The target is phosphopantetheine adenylyltransferase, an enzyme of coenzyme A biosynthesis, from a Bacillota bacterium. The site combines an exposed strand edge and the helices around it, and the starting design is a 68-residue minibinder.

Target sequence: MRKCVFAGTFDPFTVGHEDTVNKCLALFDEVVVALAENKQKHCFFSAQAREEMIGAVFAHEPRVRVVRWEGVIADLLAAEDTPFYVRGVRDGTDFAYETADFYASRDLDDKLIALYIPAEQRHLHVSSTLVKNCIAFGKPIGRYVPQAVLDYIRKRGNPHV

Starting binder: GDDDDDEVAESARRIQAFILELAAAQDELPPAYRKYFDRLHLYVQAPTGVRQEVTGELLRALARRRRQ

Structure prediction before any mutation:
């Protein structure tokens, strides 16, 4: 019925991303979480690891489907037969950047509809970068990631984060 | 021009149709997701620049009007 695409690097997936997906599940019958594969970006976790972590977060929610995608988002939306493109926004910088990226996608597909979902106040400081910094310094991350992501990261050589 | 105005009008119609569909569907919302709906705040935007703020309050108000 109604489907949306929530795309990102998710390196790693955070509680802010989880909140966005849950809001989408209140609006759509299916949420496609698209792992953007970009050759020019060095990720902390492999694409397989990121896919596994997100899959574990939503293991009991069949309306969430995780895909890997290399290419422009407009082509993914066409392949999924949906115009709905979801982005989380935290501040004016995020909003300006997401708007510019959206207009660039307009040149490829003028039927797109963007949904910009503001972050909850409690998540404004949460980012994948914060999590990666905490891992690097051996600091706790449990407040910033879903339990399944925390378990995955601890198992992969970070038992005290 | 007139072509730009037609694109804006079509964008507005597409966004409004989507919002009305959401308002109609909220009665089927699983209880676990009611809190996300109650705190709903988002912006729906078309490539033409047409943008609409959507809240749970707006969707509830639209659902009430459909019943009348």
């Amino acid at each position: 019925m109604r489907k949306c695409v929530f795309a990102g690097t998710f390196d790693p997936f955070t509680v802010g991303h989880e909140d966005t997906v849950n809001k989408c599940l209140a609006l759509f019958d299916e949420v496609v979480v698209a792992l953007a594969e970009n050759k020019q970006k060095h990720c902390f976790f492999s694409a397989q690891a990121r896919e596994e972590m997100i899959g574990a977060v939503f293991a009991h929610e069949p309306r969430v489907r995780v895909v890997r995608w290399e290419g422009v988002i407009a082509d993914l939306l066409a392949a999924e037969d949906t115009p709905f493109y979801v982005r989380g926004v935290r501040d004016g910088t995020d909003f300006a950047y997401e708007t510019a990226d959206f207009y660039a996608s307009r040149d490829l597909d003028d039927k797109l509809i963007a949904l910009y979902i503001p972050a909850e106040q409690r998540h404004l400081h949460v980012s994948s970068t914060l999590v990666k910094n905490c891992i690097a310094f051996g600091k706790p991350i449990g407040r910033y990631v879903p339990q399944a992501v925390l378990d995955y990261i601890r198992k992969r050589g970070n038992p005290h984060v | 021009g007139d072509d730009d105005d037609d694109e804006v009008a079509e964008s507005a119609r597409r966004i409004q149709a989507f919002i009305l569909e959401l308002a109609a569907a909220q009665d089927e919302l699983p209880p676990a997701y009611r809190k996300y709906f109650d705190r709903l705040h988002l912006y729906v935007q078309a490539p033409t620049g047409v943008r609409q703020e959507v809240t749970g309050e707006l969707l509830r108000a639209l659902a009430r009007r459909r019943r009348q």

The binder lays a strand, including Tyr43 and Gln45, alongside target residues Ala114 to Tyr116, while its first two helices cover the surface around target Ala26 and Leu27. All structures and binding effects here are model predictions, and experiments might show otherwise.

## Variant 1: positions 29, 36 and 48

Judged against the starting design, Leu29Ser, Tyr36Phe and Thr48Val together confer greatly diminished predicted binding. Leu29 originally rests on target Ala26, Tyr36 hydrogen-bonds to target Asn22, and Thr48 just grazes target Arg106. Losing a nonpolar contact or the tyrosine hydroxyl could matter, but the variant has no reliable pose and the causes cannot be separated.

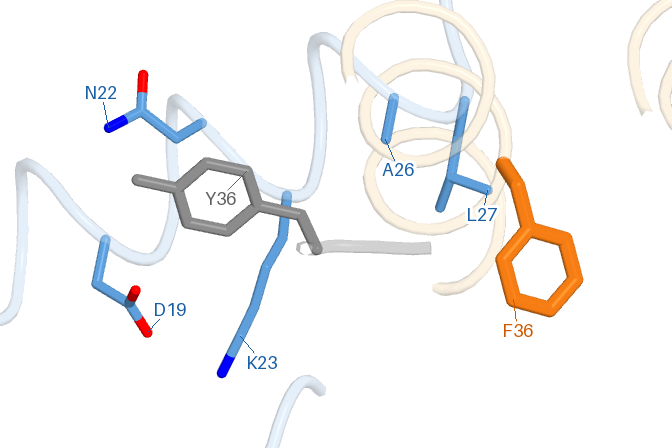
Tyr36Phe, overlaid on the earlier pose near target Asn22 and Lys23, with the old side chain gray, the new one orange and target residues blue. Each close-up shows one of several predicted models, with close polar atoms joined by dashes; the text follows the consensus of the predictions, so the two can differ.

## Variant 2: position 33

Tyr33Gln sharply weakens predicted binding. The tyrosine lies against target Asn22, Leu25 and Ala26 and hydrogen-bonds to Glu61, whereas the glutamine finds no lasting partner. Binder Glu21 and Leu22 also lose target Arg2, so in this background the ring probably helps seat both helices.

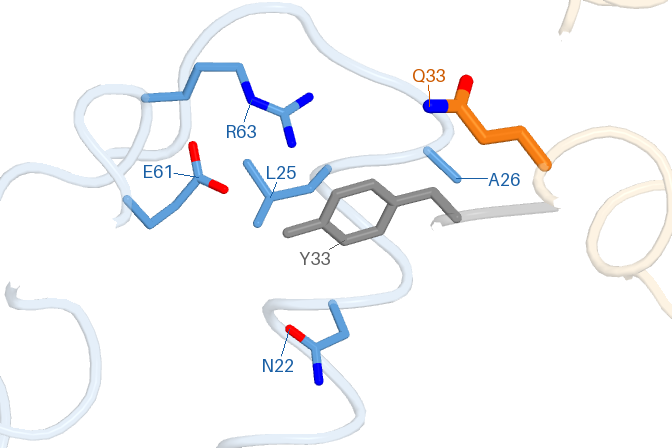
Tyr33Gln beside target Asn22, Leu25, Ala26 and Glu61.

## Variant 3: positions 18, 45 and 47

According to the prediction, Phe18Met, Gln45Leu and Pro47Val make the binder much worse at holding the target, with no dependable pose. Phe18 normally sits against target Phe28, Phe84 and Leu115, Gln45 on the paired strand, and Pro47 against target Phe102 and Leu112. Disturbing several anchors at once may be too much.

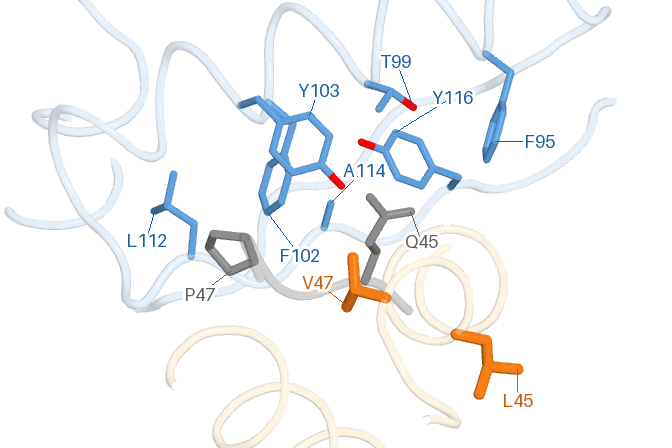
Pro47Val and Gln45Leu, overlaid on the earlier pose near target Phe102, Tyr103 and Tyr116.

## Variant 4: position 45

Gln45Leu alone confers diminished predicted binding. Leucine keeps the backbone bond to target Ala114 and touches Thr99, Phe102 and Tyr116, but cannot make glutamine's hydrogen bond to Tyr103. That loss, or leucine's shape, may be responsible.

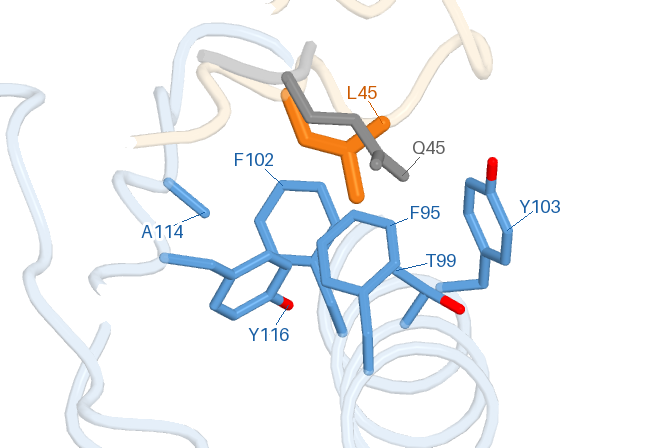
Gln45Leu among target Thr99, Phe102, Tyr103 and Tyr116.

## Variant 5: position 42

Leu42Met strengthens predicted binding and becomes the current lead. Methionine retains leucine's contacts with target Leu115 and Ile117 and also reaches Leu27, as binder Phe37 now does. The longer, flexible side chain seems to fill this hydrophobic patch better. Binder Gln45 loses its bond to target Tyr103, so that bond appears dispensable.

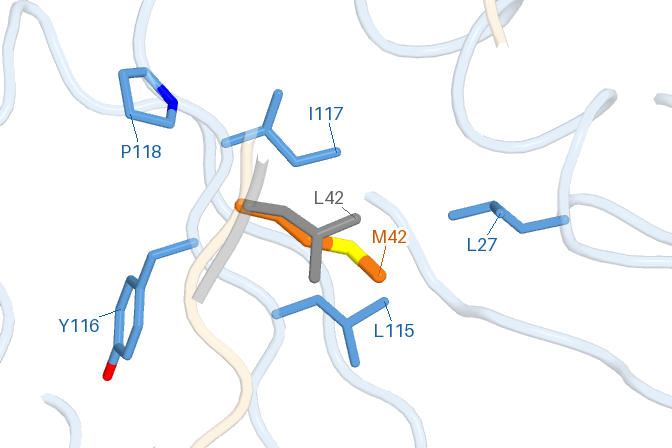
Leu42Met against target Leu27, Leu115 and Ile117.

## Variant 6: positions 22, 29 and 45

The prediction has Leu22Val, Leu29Ile and Gln45Val making the binder better at holding the target, and all three join Met42 in the current lead. Val22 keeps target Leu27 but leaves Arg2, Ile29 stays on Ala26, and Val45 trades Phe102 for Phe95 while preserving the strand pairing. Binder Phe37 gains target Ala26, and binder Val44 gains Leu115. Valine's preference for strands could explain why it is accommodated where leucine fared poorly, though no single replacement can be credited.

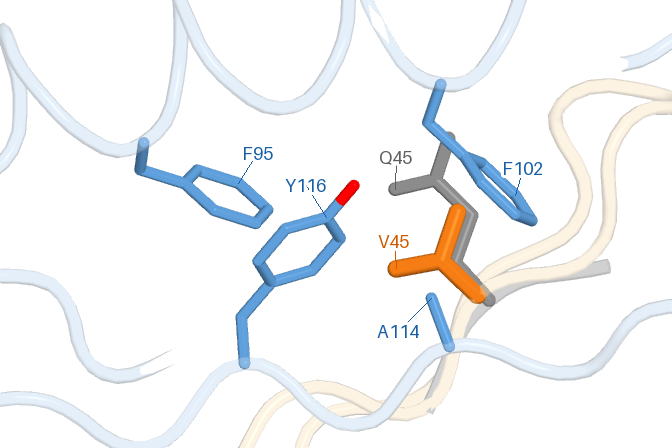
Gln45Val near target Phe95, Phe102, Ala114 and Tyr116.

## Variant 7: position 21

Judged against the current lead, Glu21Asp confers diminished predicted binding. The glutamate only brushes target Arg2, while the shorter aspartate hydrogen-bonds to the backbone of target Gly92. Binder Val44 comes off target Leu115, but the contacts do not clearly explain the decline.

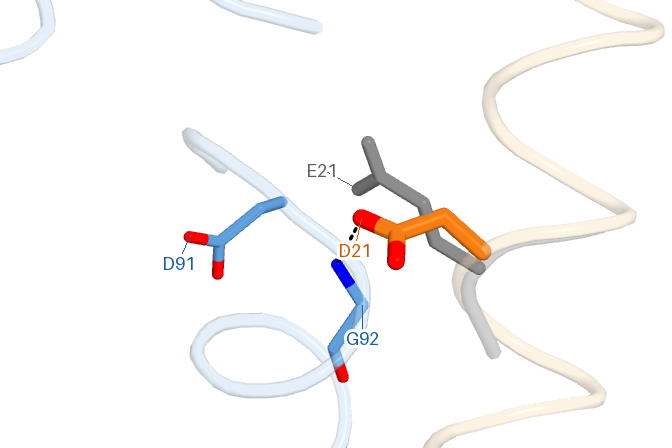
Glu21Asp near target Asp91 and Gly92, with the old binder overlaid on the new pose.

## Variant 8: positions 11, 21 and 33

Ser11Asp, Glu21Asp and Tyr33Gln leave predicted binding essentially unchanged, and the current lead stands. Position 11 stays clear of the target. Asp21 now forms a salt bridge with target Arg2, and Gln33 hydrogen-bonds to Asn22 and Arg63 in place of Glu61 while still covering Leu25 and Ala26. Binder Tyr36 loses its bond to target Asn22. Asp21 and Gln33 each lowered predicted binding alone, so their effects seem to depend on the surrounding sequence.

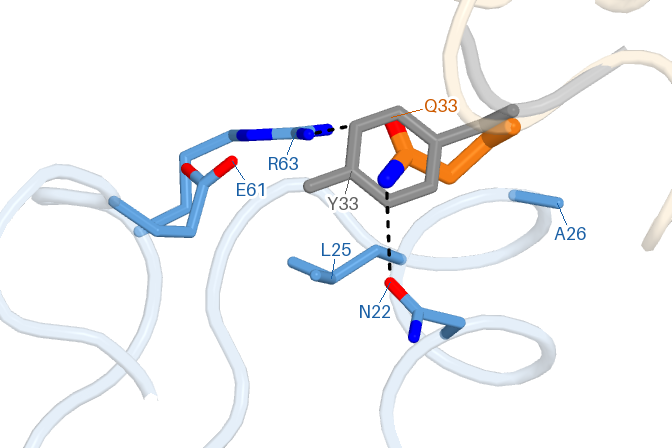
Tyr33Gln near target Asn22, Glu61 and Arg63.

## Variant 9: position 58

According to the prediction, Leu58Tyr makes the binder no better or worse at holding the target, and it is not kept. Neither side chain, on the binder's third helix, engages the target, which probably accounts for the tolerance.

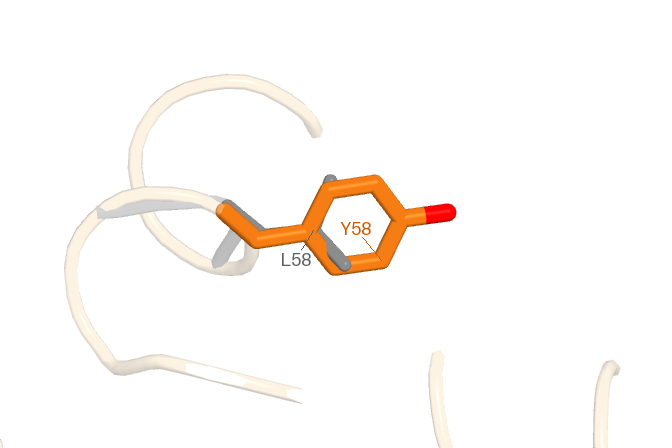
Leu58Tyr, with no target residue close enough to draw.

## Variant 10: positions 21, 25 and 33

Relative to the current lead, Glu21Asp, Ala25Ser and Tyr33Gln confer no appreciable change in predicted binding and are not adopted. Asp21 and Ser25 form a salt bridge and a hydrogen bond with target Arg2, which their predecessors only skim. Gln33 again bonds to target Asn22 and Arg63, and binder Tyr36 again loses its bond to Asn22. The new polar contacts may merely offset those given up.

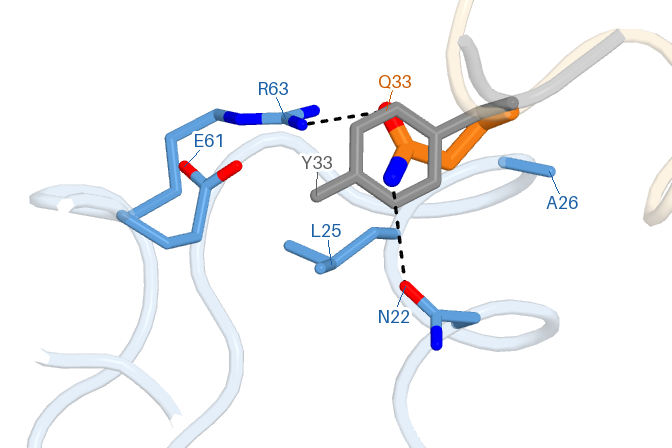
Tyr33Gln among target Asn22, Leu25, Ala26 and Arg63.

## Variant 11: position 5

Asp5Glu leaves predicted binding about the same and is not carried forward. It preserves the charge near the binder's N-terminus, where neither residue has a steady partner on the target.

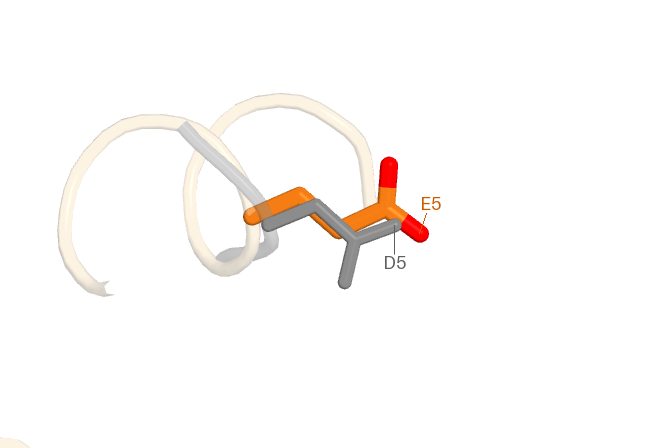
Asp5Glu, with no target residue near enough to show.

## Variant 12: positions 7, 30 and 45

The prediction has Glu7Ala, Pro30Ala and Val45Phe making the binder far worse at holding the target. Ala7 removes a like-charge approach to target Asp110, and Ala30 gives up a slight touch on Arg63. The pose shifts, and Phe45 keeps none of valine's contacts, including the backbone bond to target Ala114. The ring may be too bulky for the paired strand, although losing the proline could also alter the binder's loop.

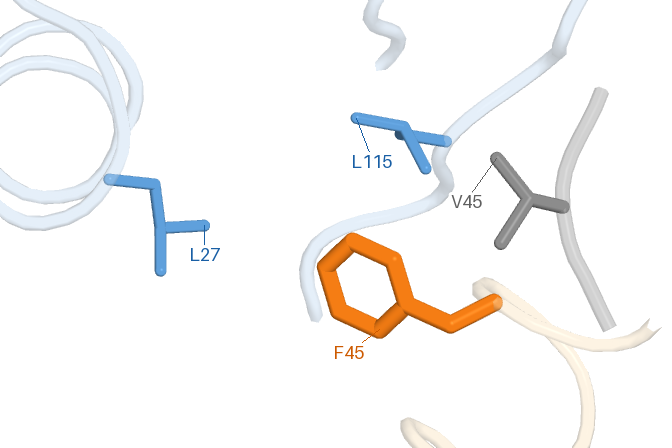
Val45Phe near target Leu27 and Leu115, with the old binder overlaid on the new pose.

## Variant 13: positions 18, 37 and 45

Compared with the current lead, Phe18Val, Phe37Tyr and Val45Gln confer greatly diminished predicted binding, and no trustworthy pose emerges. Valine is probably too small to cover target Phe28, Phe84 and Leu115 as Phe18 does, and Tyr37 adds a hydroxyl where the ring meets target Ala26 and Leu27. Gln45 was compatible with docking earlier, so the other two are likelier suspects.

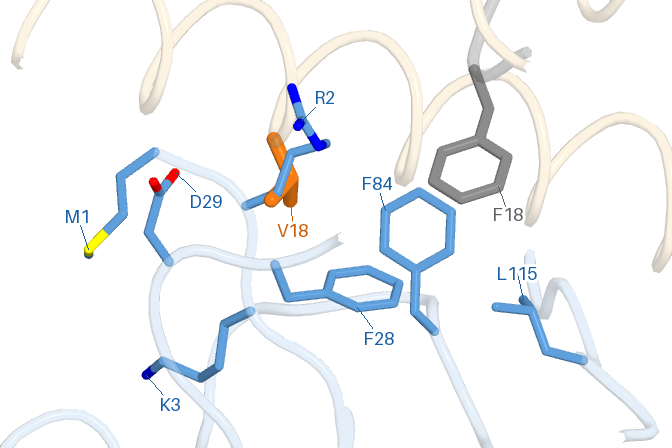
Phe18Val, overlaid on the earlier pose near target Phe28, Phe84 and Leu115.

## Variant 14: positions 43, 45 and 47

Tyr43Trp, Val45Met and Pro47Trp severely weaken predicted binding and leave the pose unresolved. In the current lead, Tyr43 and Val45 pair with the target strand and touch its neighbor Phe95, while Pro47 nestles against target Phe102 and Leu112. Enlarging all three plausibly crowds the strands apart.

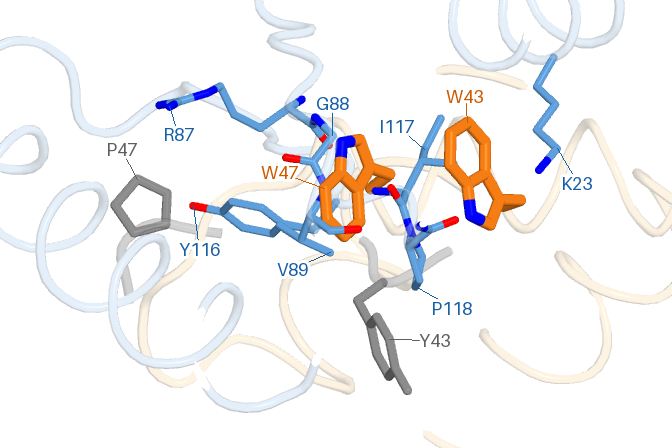
Pro47Trp and Tyr43Trp, overlaid on the earlier pose, with target Arg87, Tyr116 and Pro118 among the residues drawn.

## Variant 15: position 42

According to the prediction, Met42Trp makes the binder much worse at holding the target. Tryptophan touches the same target residues, Leu27, Leu115 and Ile117, while binder Phe37 loses target Ala26. That small change hardly explains so large a drop, but the rigid ring may fit poorly where methionine can adapt.

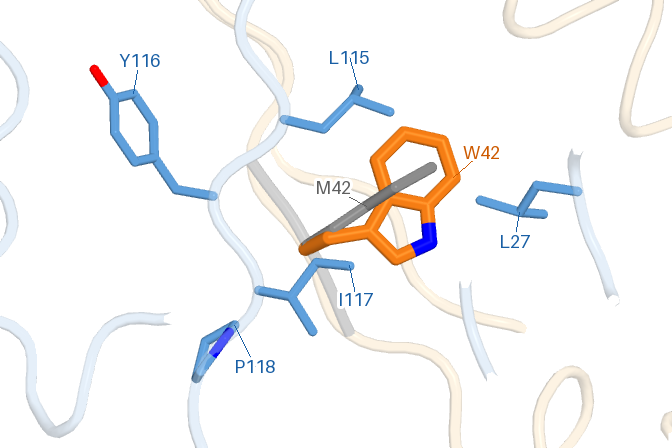
Met42Trp against target Leu27, Leu115 and Ile117.

## Variant 16: positions 29, 43 and 47

Against the current lead, Ile29Thr, Tyr43Trp and Pro47Ser confer diminished predicted binding. Thr29 still meets target Ala26, and Trp43 keeps the strand pairing and adds Gly92. Ser47 makes hydrogen bonds involving target Arg106, Asp110 and Leu112 but loses proline's packing on Phe102 and Leu112. The polar gains may not repay the nonpolar surface lost at positions 29 and 47.

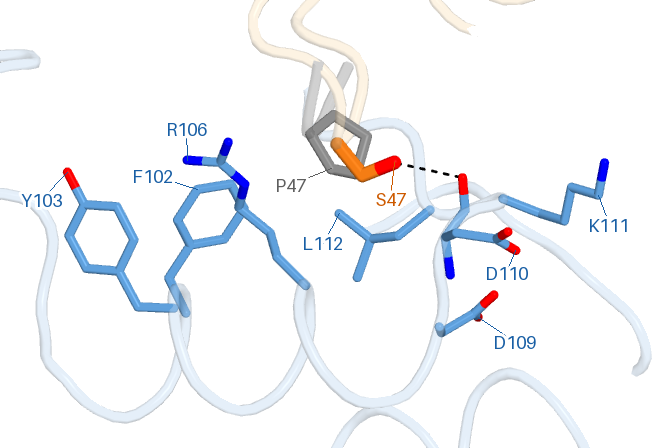
Pro47Ser near target Phe102, Arg106, Asp110 and Leu112.

## Variant 17: positions 37, 39 and 51

Phe37Leu, Arg39Trp and Arg51Val weaken predicted binding. Leu37 keeps target Ala26 but no longer reaches Leu27, Trp39 forfeits the arginine's salt bridges to target Asp19 and Glu120, and Val51 falls short of target Phe95. Any of these losses could outweigh relieving the repulsion between binder Arg39 and target Arg122.

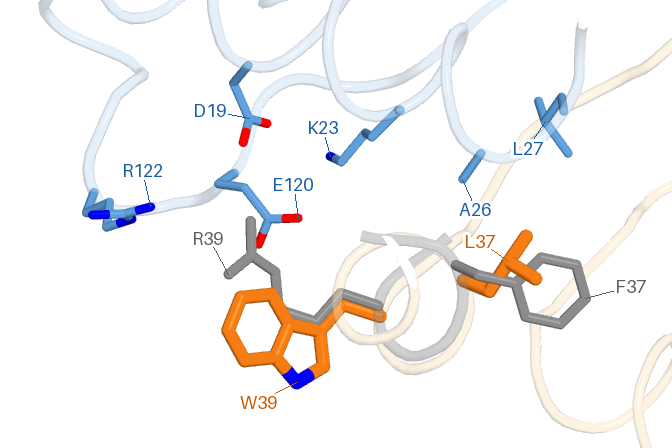
Arg39Trp and Phe37Leu near target Asp19, Ala26, Leu27 and Glu120.

## The final design and what the target favors

The best design is variant 6, carrying Leu22Val, Leu29Ile, Leu42Met and Gln45Val. It is predicted to bind far better than the start, with a confidently modelled interface.

Final binder: GDDDDDEVAESARRIQAFILEVAAAQDEIPPAYRKYFDRLHMYVVAPTGVRQEVTGELLRALARRRRQ

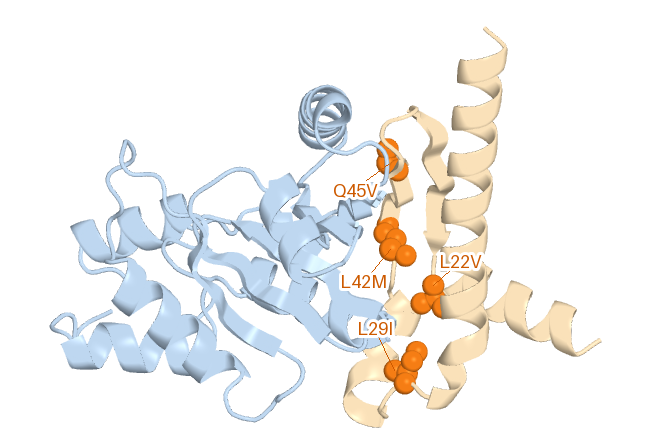
The final complex, with the target pale blue, the binder pale orange and the side chains that differ from the start as orange spheres.

The predictions favor a binder strand paired with target Ala114 and Tyr116, with hydrophobic side chains sized to the surfaces on either side. The clearest preference is at binder position 42, where flexible methionine does better than leucine or tryptophan against target Leu27, Leu115 and Ile117. Compact Val45, Val22 and Ile29 are favored as a set.

The best model also keeps binder Phe18 on target Phe28 and Phe84, Phe37 on Ala26 and Leu27, Pro47 on Phe102, and Arg39 beside Asp19 and Glu120, although these were changed only in combinations. Binder Tyr33 and Tyr36 supply both packing and hydrogen bonds around target Asn22, and glutamine at 33 is tolerated only in some backgrounds.

The predictions argue against added bulk along the binder's strand and against giving up nonpolar packing for extra hydrogen bonds. The replacements tried away from the interface make little predicted difference.